A minibinder against a bacterial oligopeptide/dipeptide transporter

The surface covered by the binder was a largely hydrophobic stretch of β-strands, bordered by helices and polar loops, on a bacterial oligopeptide/dipeptide transporter. The 79-residue minibinder began with one strand threaded between two of the target's and with two helices lying alongside. All structures and binding changes were computed, and none was checked by measurement.

Target sequence: MFQDPYASLNPRHRIGSAIAQGPIAQGLSKDKALARAAELLQLVGLGPEALDRFPHEFSGGQRQRIGIARALAMEPQLLVADEPVSALDVSVQAQVLKLFAEVRERFQLAMVFITHDLRVAGEMCDHIAVMQRGQIVEYGETAKVLADPQHAYTRTLIEAQPRLSAAAVEAVAV

Starting binder: PDEYERRYAAINPDPISLEAARNLFLGVDVLEAYRRGEPVTPAERREAYRALARFVRQVRGASDDLDYIVAVAFPPRPQ

Structure prediction before any mutation:
Amino acid sequence: MFQDPYASLNPRHRIGSAIAQGPIAQGLSKDKALARAAELLQLVGLGPEALDRFPHEFSGGQRQRIGIARALAMEPQLLVADEPVSALDVSVQAQVLKLFAEVRERFQLAMVFITHDLRVAGEMCDHIAVMQRGQIVEYGETAKVLADPQHAYTRTLIEAQPRLSAAAVEAVAV
Amino acid sequence: PDEYERRYAAINPDPISLEAARNLFLGVDVLEAYRRGEPVTPAERREAYRALARFVRQVRGASDDLDYIVAVAFPPRPQ
């Protein structure tokens, strides 16, 4: 089962209902689904008190975390994230990427990211495909591609990485 | 030359997304042979998560340009 954590939250639903909706539809009792929602909210750093809140009461980064909790409530084996950090402030981006890494380990997940940011690939991923004009121009293990890119476009993307801060470069480079 | 090099040769695309690069090389070779603990089943890792969600809906029509990176994180090794 795969899930997209960034599907829109219904503004008329409390966060607990939004997270519990899928599990309830799959046959879990309301009480159990809300208990799972509370656990997942705690896991994503929001605490169970978020259950009774509405989406507008949260920042964009908090809504991203809620989306991840909603996706996890379905007990997936694969998460798909499309531009997972592109709409966020840089400092929030690092927090969200760290959360993805934590949930991958804890729930033993596969993940597919679509991104323009090699940091996502370098920090999180085992394999990449570089797309240019809708075609795969490079494909391979992340470490190998980053160390020895074969396509000019890939080299361009890698060379643009020096824009990362020294701290961010340190995290990617090691 | 390794399997990745052969695959690079195979992705000379025409047509390309060719079945979205064959559903991104069949769920990146069944999650790289289930993170090298092979063999794989259950139901070959649920058909490599339904061929990585039909290669993200055939490289998602919502991407407004066609230049991006698809990055795959395998599940951690089973044990």

Every swap names a binder position, and the starting design served as the first running best.

Introduced into the running best, F25Y and L66A produced a predicted gain in binding. The pose shifted, and position 25, in the first helix, moved from the target's Y139 to its L78, while the shortened loop residue 66 lost backbone hydrogen bonds to target R133 and G134. Binder R7 newly paired with the backbone of target Q77 and L78, which may have compensated. Both swaps were kept, although neither could be credited alone.

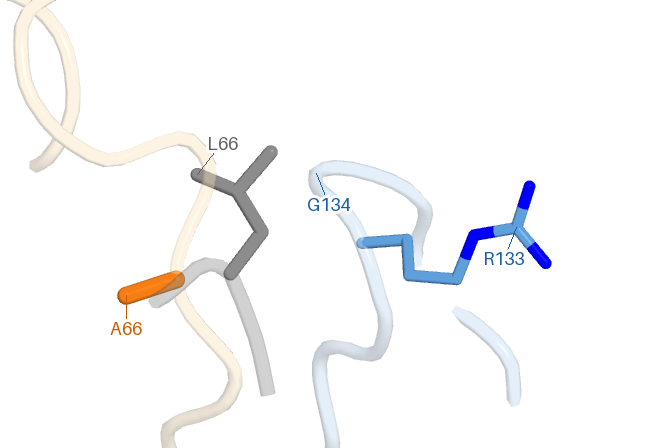
L66A beside target R133 and G134, with the old side chain gray, the new one orange and target residues blue. The close-ups each come from a single predicted structure, whose polar contacts are dashed; the text follows the consensus of the predictions, so the two can differ.

Following D14L and R35H, the binder was expected to bind more tightly. Loop residue 14 made no steady contact as leucine. In the first helix, H35 gave up arginine's salt bridge to target D126 but rested against that residue and hydrogen-bonded to target H127, perhaps a better fit for the shorter side chain. The pair was carried forward.

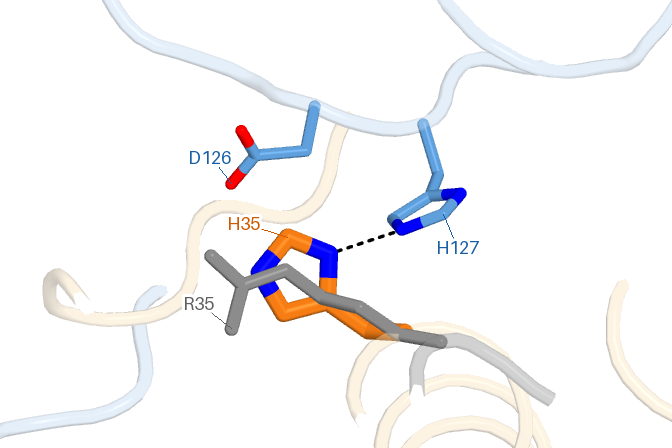
R35H with target D126 and H127.

The modelled interface after Y25F and V72Q was far less stable. F25 lost touch with target L78. Strand residue Q72 kept its backbone bonds but not valine's contact with target V112, a hydrophobic neighbour probably ill suited to an amide.

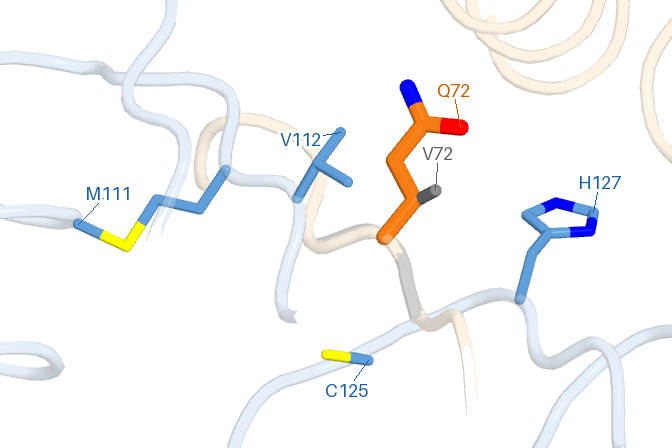
V72Q among target M111, V112, C125 and H127.

The I11F mutant, built from the running best, was predicted to be neither stronger nor weaker. Where the loop isoleucine had grazed target V80, phenylalanine nestled among target G67, I68, A81 and F100. The contacts did not explain why this brought no benefit, and the swap was dropped.

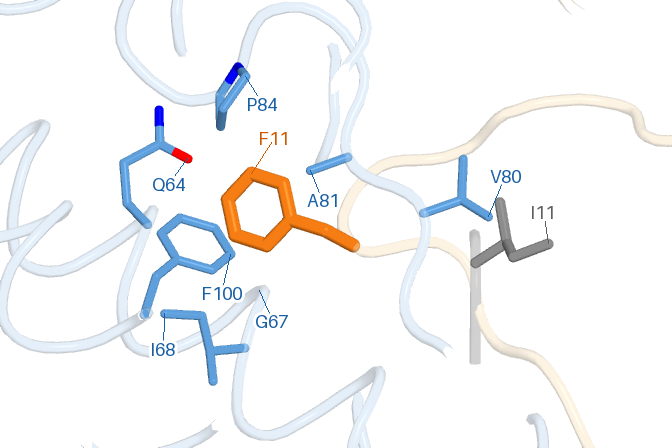
I11F near target G67, I68, A81 and F100, with the old binder laid onto the new pose.

Of the running best and the L24T mutant, the better predicted binder was the running best. Leucine in the first helix had leaned on target L78 and V80, whereas threonine only brushed L78 and V112. This hydrophobic patch apparently needed a longer, nonpolar side chain.

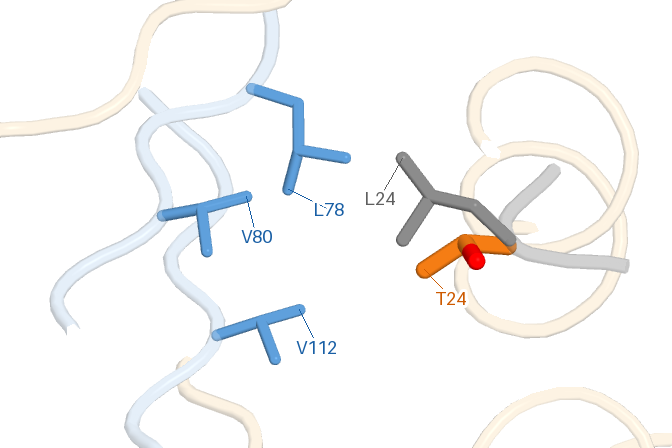
L24T facing target L78, V80 and V112.

With R46K in place, the binder was computed to bind about as before. Either long, basic side chain lay against target Y139 from the second helix, and arginine was retained.

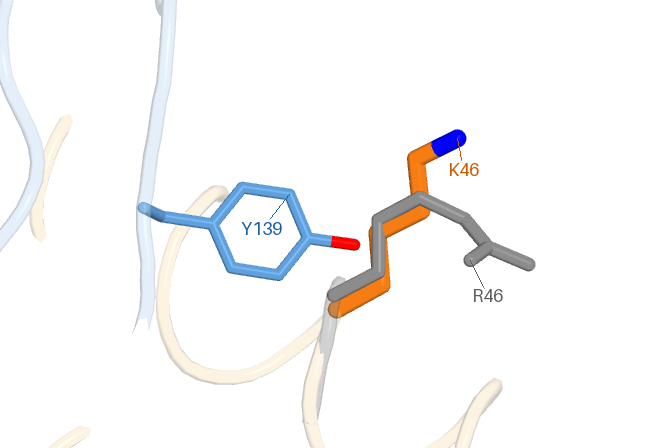
R46K against target Y139.

Adding D67V and V70F brought a large predicted loss in binding. Loop residue 67 lost its hydrogen bond to the backbone of target R133, while F70 pressed against target I114 and M131 from the threaded strand. The pose shifted and binder L24 and Y25 left target L78, suggesting that the ring may have been too bulky.

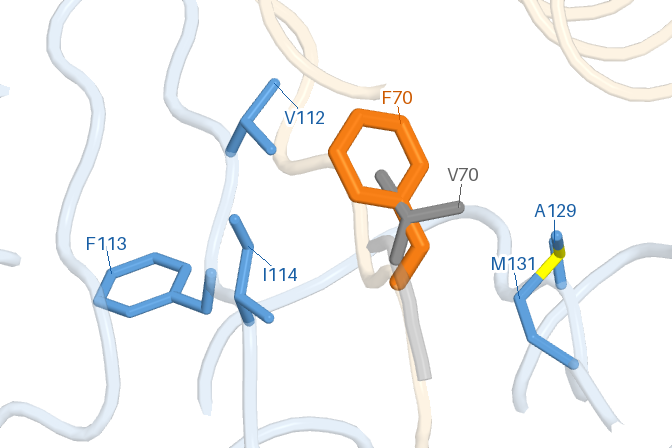
V70F among target V112, I114, A129 and M131.

After I11M and Y34F, the binder was expected to hold about as tightly as the running best. M11 found no lasting partner. In the first helix, F34 stayed against target H127 and E141 without tyrosine's hydrogen bond to E141, so the hydroxyl seemed dispensable. Neither swap was kept.

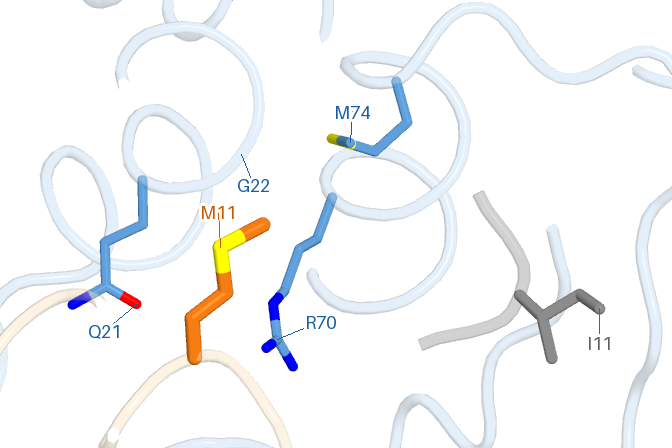
I11M with target Q21, G22, R70 and M74, the old binder laid onto the new pose.

With L31K and R50M, the computed interface was much less stable. Both helical positions gained contact, K31 with target H127 and M50 with target I136, but binder H35 lost its hydrogen bond to H127. Lysine may have disturbed that bond, though the two swaps were not separated.

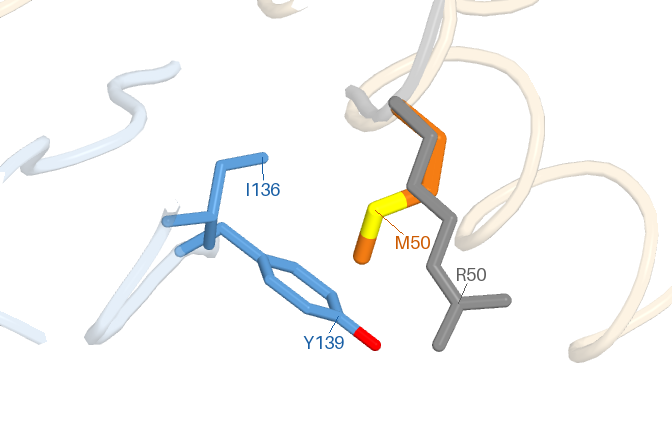
R50M near target I136 and Y139.

The P78N mutant was about equal to the running best in predicted strength and was set aside. Proline in the binder's tail had only skimmed target Q108, and asparagine made no steady contact, so little seemed to be at stake.

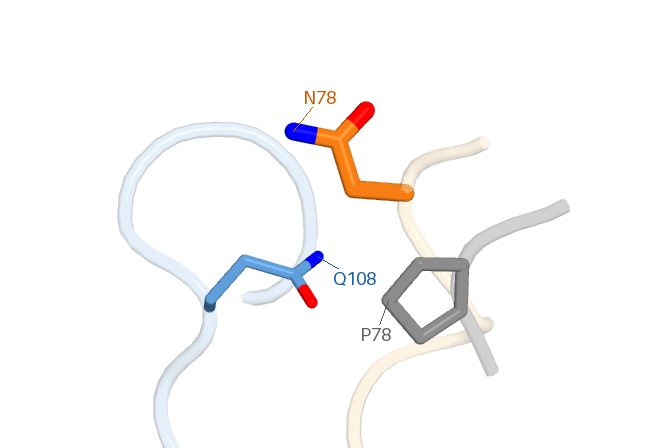
P78N beside target Q108.

Between the running best and the A66L mutant, the prediction favored the mutant. The restored loop leucine lay against target G134 and kept a backbone bond to it, whereas alanine had by then also engaged target R133. Binder L14 reached target D82 and binder L24 moved from target V80 to V112, so the gain may have come from a wider settling. The swap was kept, and it hinted that alanine had not driven the first mutant's gain.

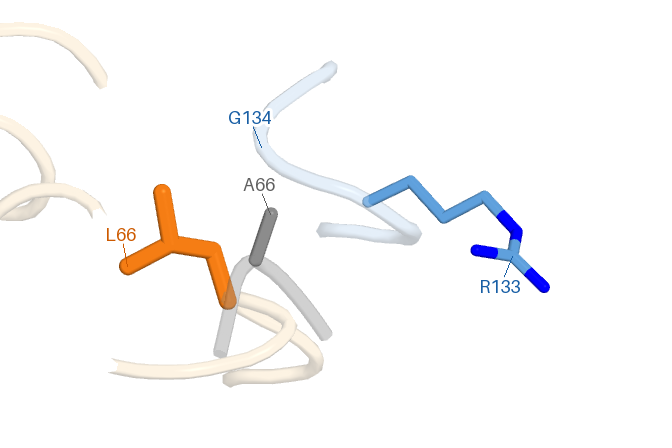
A66L with target R133 and G134.

Once L24H and Y34V were made, the modelled binder held the target far more loosely. H24 scarcely reached target L78 and lost V112, echoing the earlier polar replacement. V34 still touched target H127 but, lacking the ring's reach, no longer met E141.

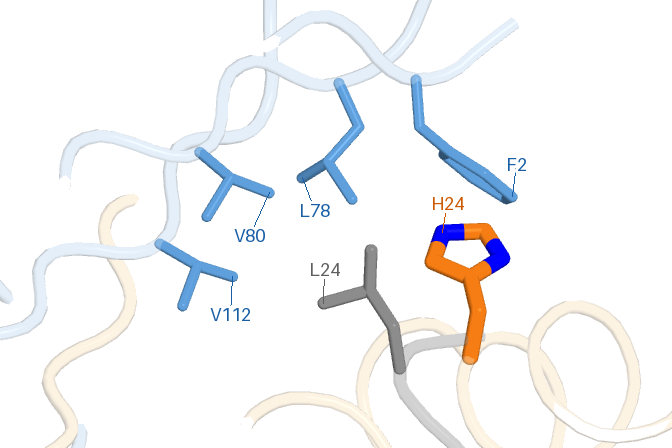
L24H facing target L78, V80 and V112.

Introduced together, R60S and L66F lowered predicted binding. Serine in the second helix could not replace arginine's salt bridge to target D82. F66 kept the backbone bond to target G134 but lost leucine's snug contact there. Either loss could have been responsible.

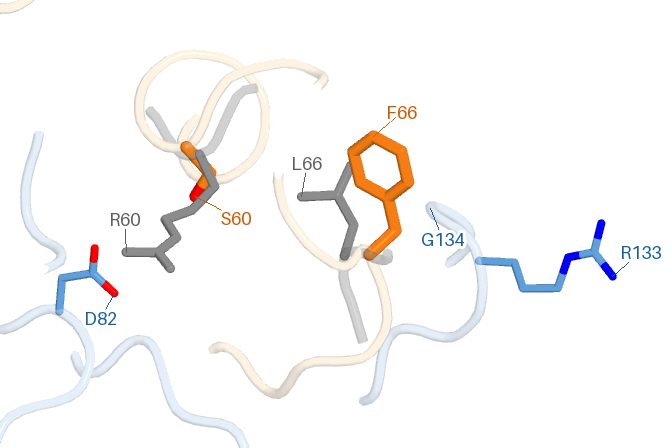
R60S and L66F with target D82, R133 and G134.

Following Y8I, the binder was expected to bind much as the running best did. Both residues met target L78 from the binder's first strand, suggesting that an aromatic ring was unnecessary. Tyrosine stayed.

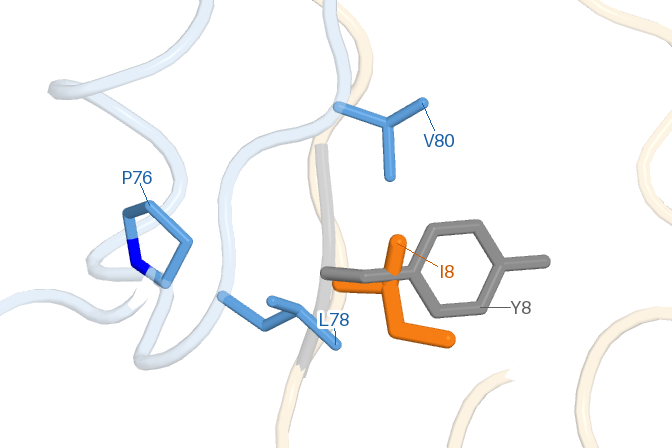
Y8I near target P76, L78 and V80.

The predicted interface after R7F and A9E was less stable. In the first strand, F7 touched target L78 but lost the backbone bonds to it and to Q77. E9 lost alanine's pairing with target L78 and V80 and its fit against target A71 and P76. A large, charged side chain in that small nonpolar space may have pried the strand away.

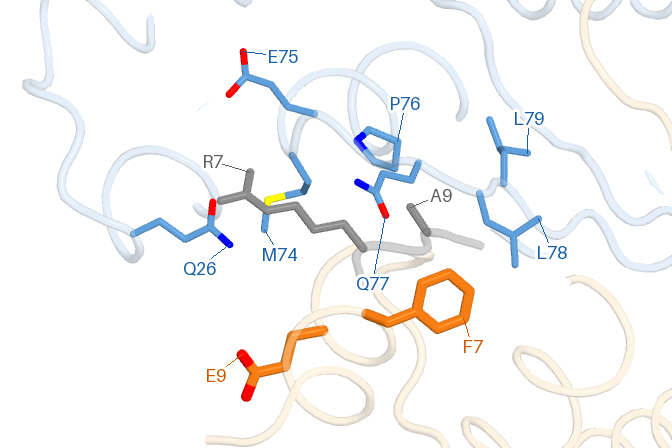
R7F and A9E along target P76, Q77, L78 and L79.

The mutant carrying A10M and D67T was computed to be much the weaker binder. Residue 10, marginal as alanine, made no steady contact as methionine. T67 traded the hydrogen bond to target R133 for one to Y153. The pose shifted, and the first strand lost its hold on target Q77 and L78, a release for which either swap could have been to blame.

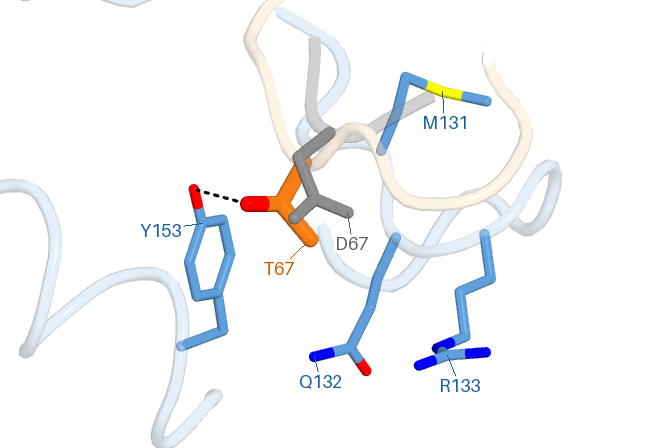
D67T among target M131, Q132, R133 and Y153.

Of the running best and the mutant with V28T and I69V, the running best was predicted to bind better. T28 still met target L78, but placed a hydroxyl by that nonpolar residue. In the threaded strand, V69 kept its backbone bond to target T115 while losing side-chain contact with it, perhaps leaving the space beside target L118 and I128 underfilled.

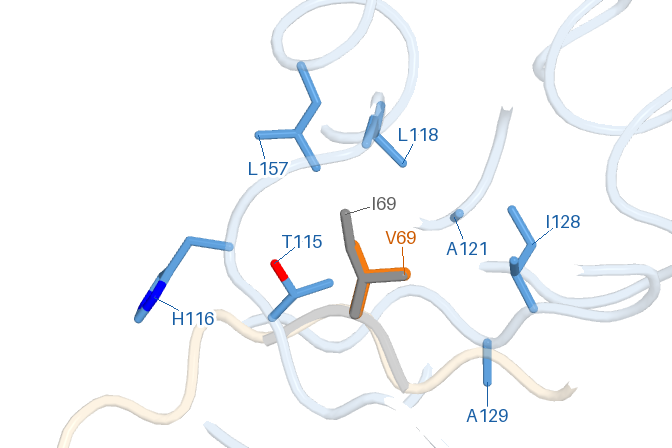
I69V among target T115, L118 and I128.

The best design overall was the one reached with A66L. It differed from the start by D14L, F25Y and R35H, and was predicted to bind far better, with a confidently modelled interface.

Final binder: PDEYERRYAAINPLPISLEAARNLYLGVDVLEAYHRGEPVTPAERREAYRALARFVRQVRGASDDLDYIVAVAFPPRPQ

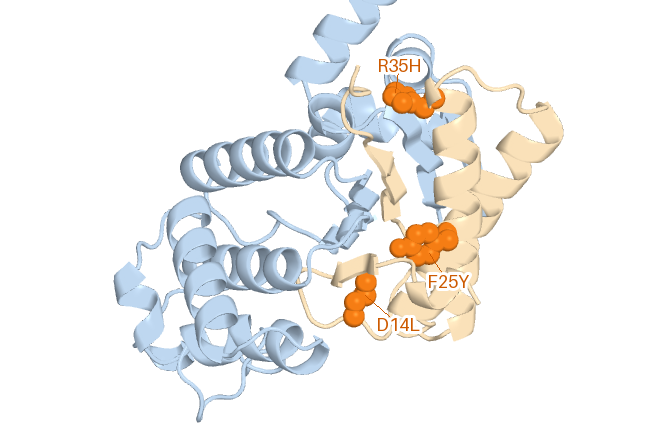
The final complex, with the target pale blue, the binder pale orange and side chains that differ from the start as orange spheres.

The predictions favored a binder that paired backbones with this target in two places: binder residues 68–73 between target M111–T115 and D126–M131, and residues 7–11 along target Q77–V80. These strands did best with small A9 and aliphatic I69, V70 and V72. In the helices, the preferred designs placed L24, Y25 and V28 over target L78, an aromatic ring at 34 and histidine at 35 near target H127, and R60 opposite target D82. The connecting loop favored L66 against target G134 and D67 bonded to the backbone of target R133. Positions 8, 11, 46 and 78 tolerated the replacements tried.

The clearest thing to avoid was a short, polar residue at 24. Evidence from paired swaps also argued against polarity at 28 or 72, charge at 9 or 31, bulk at 70, and replacing R60 or D67. Extra contact alone did not ensure better predicted binding.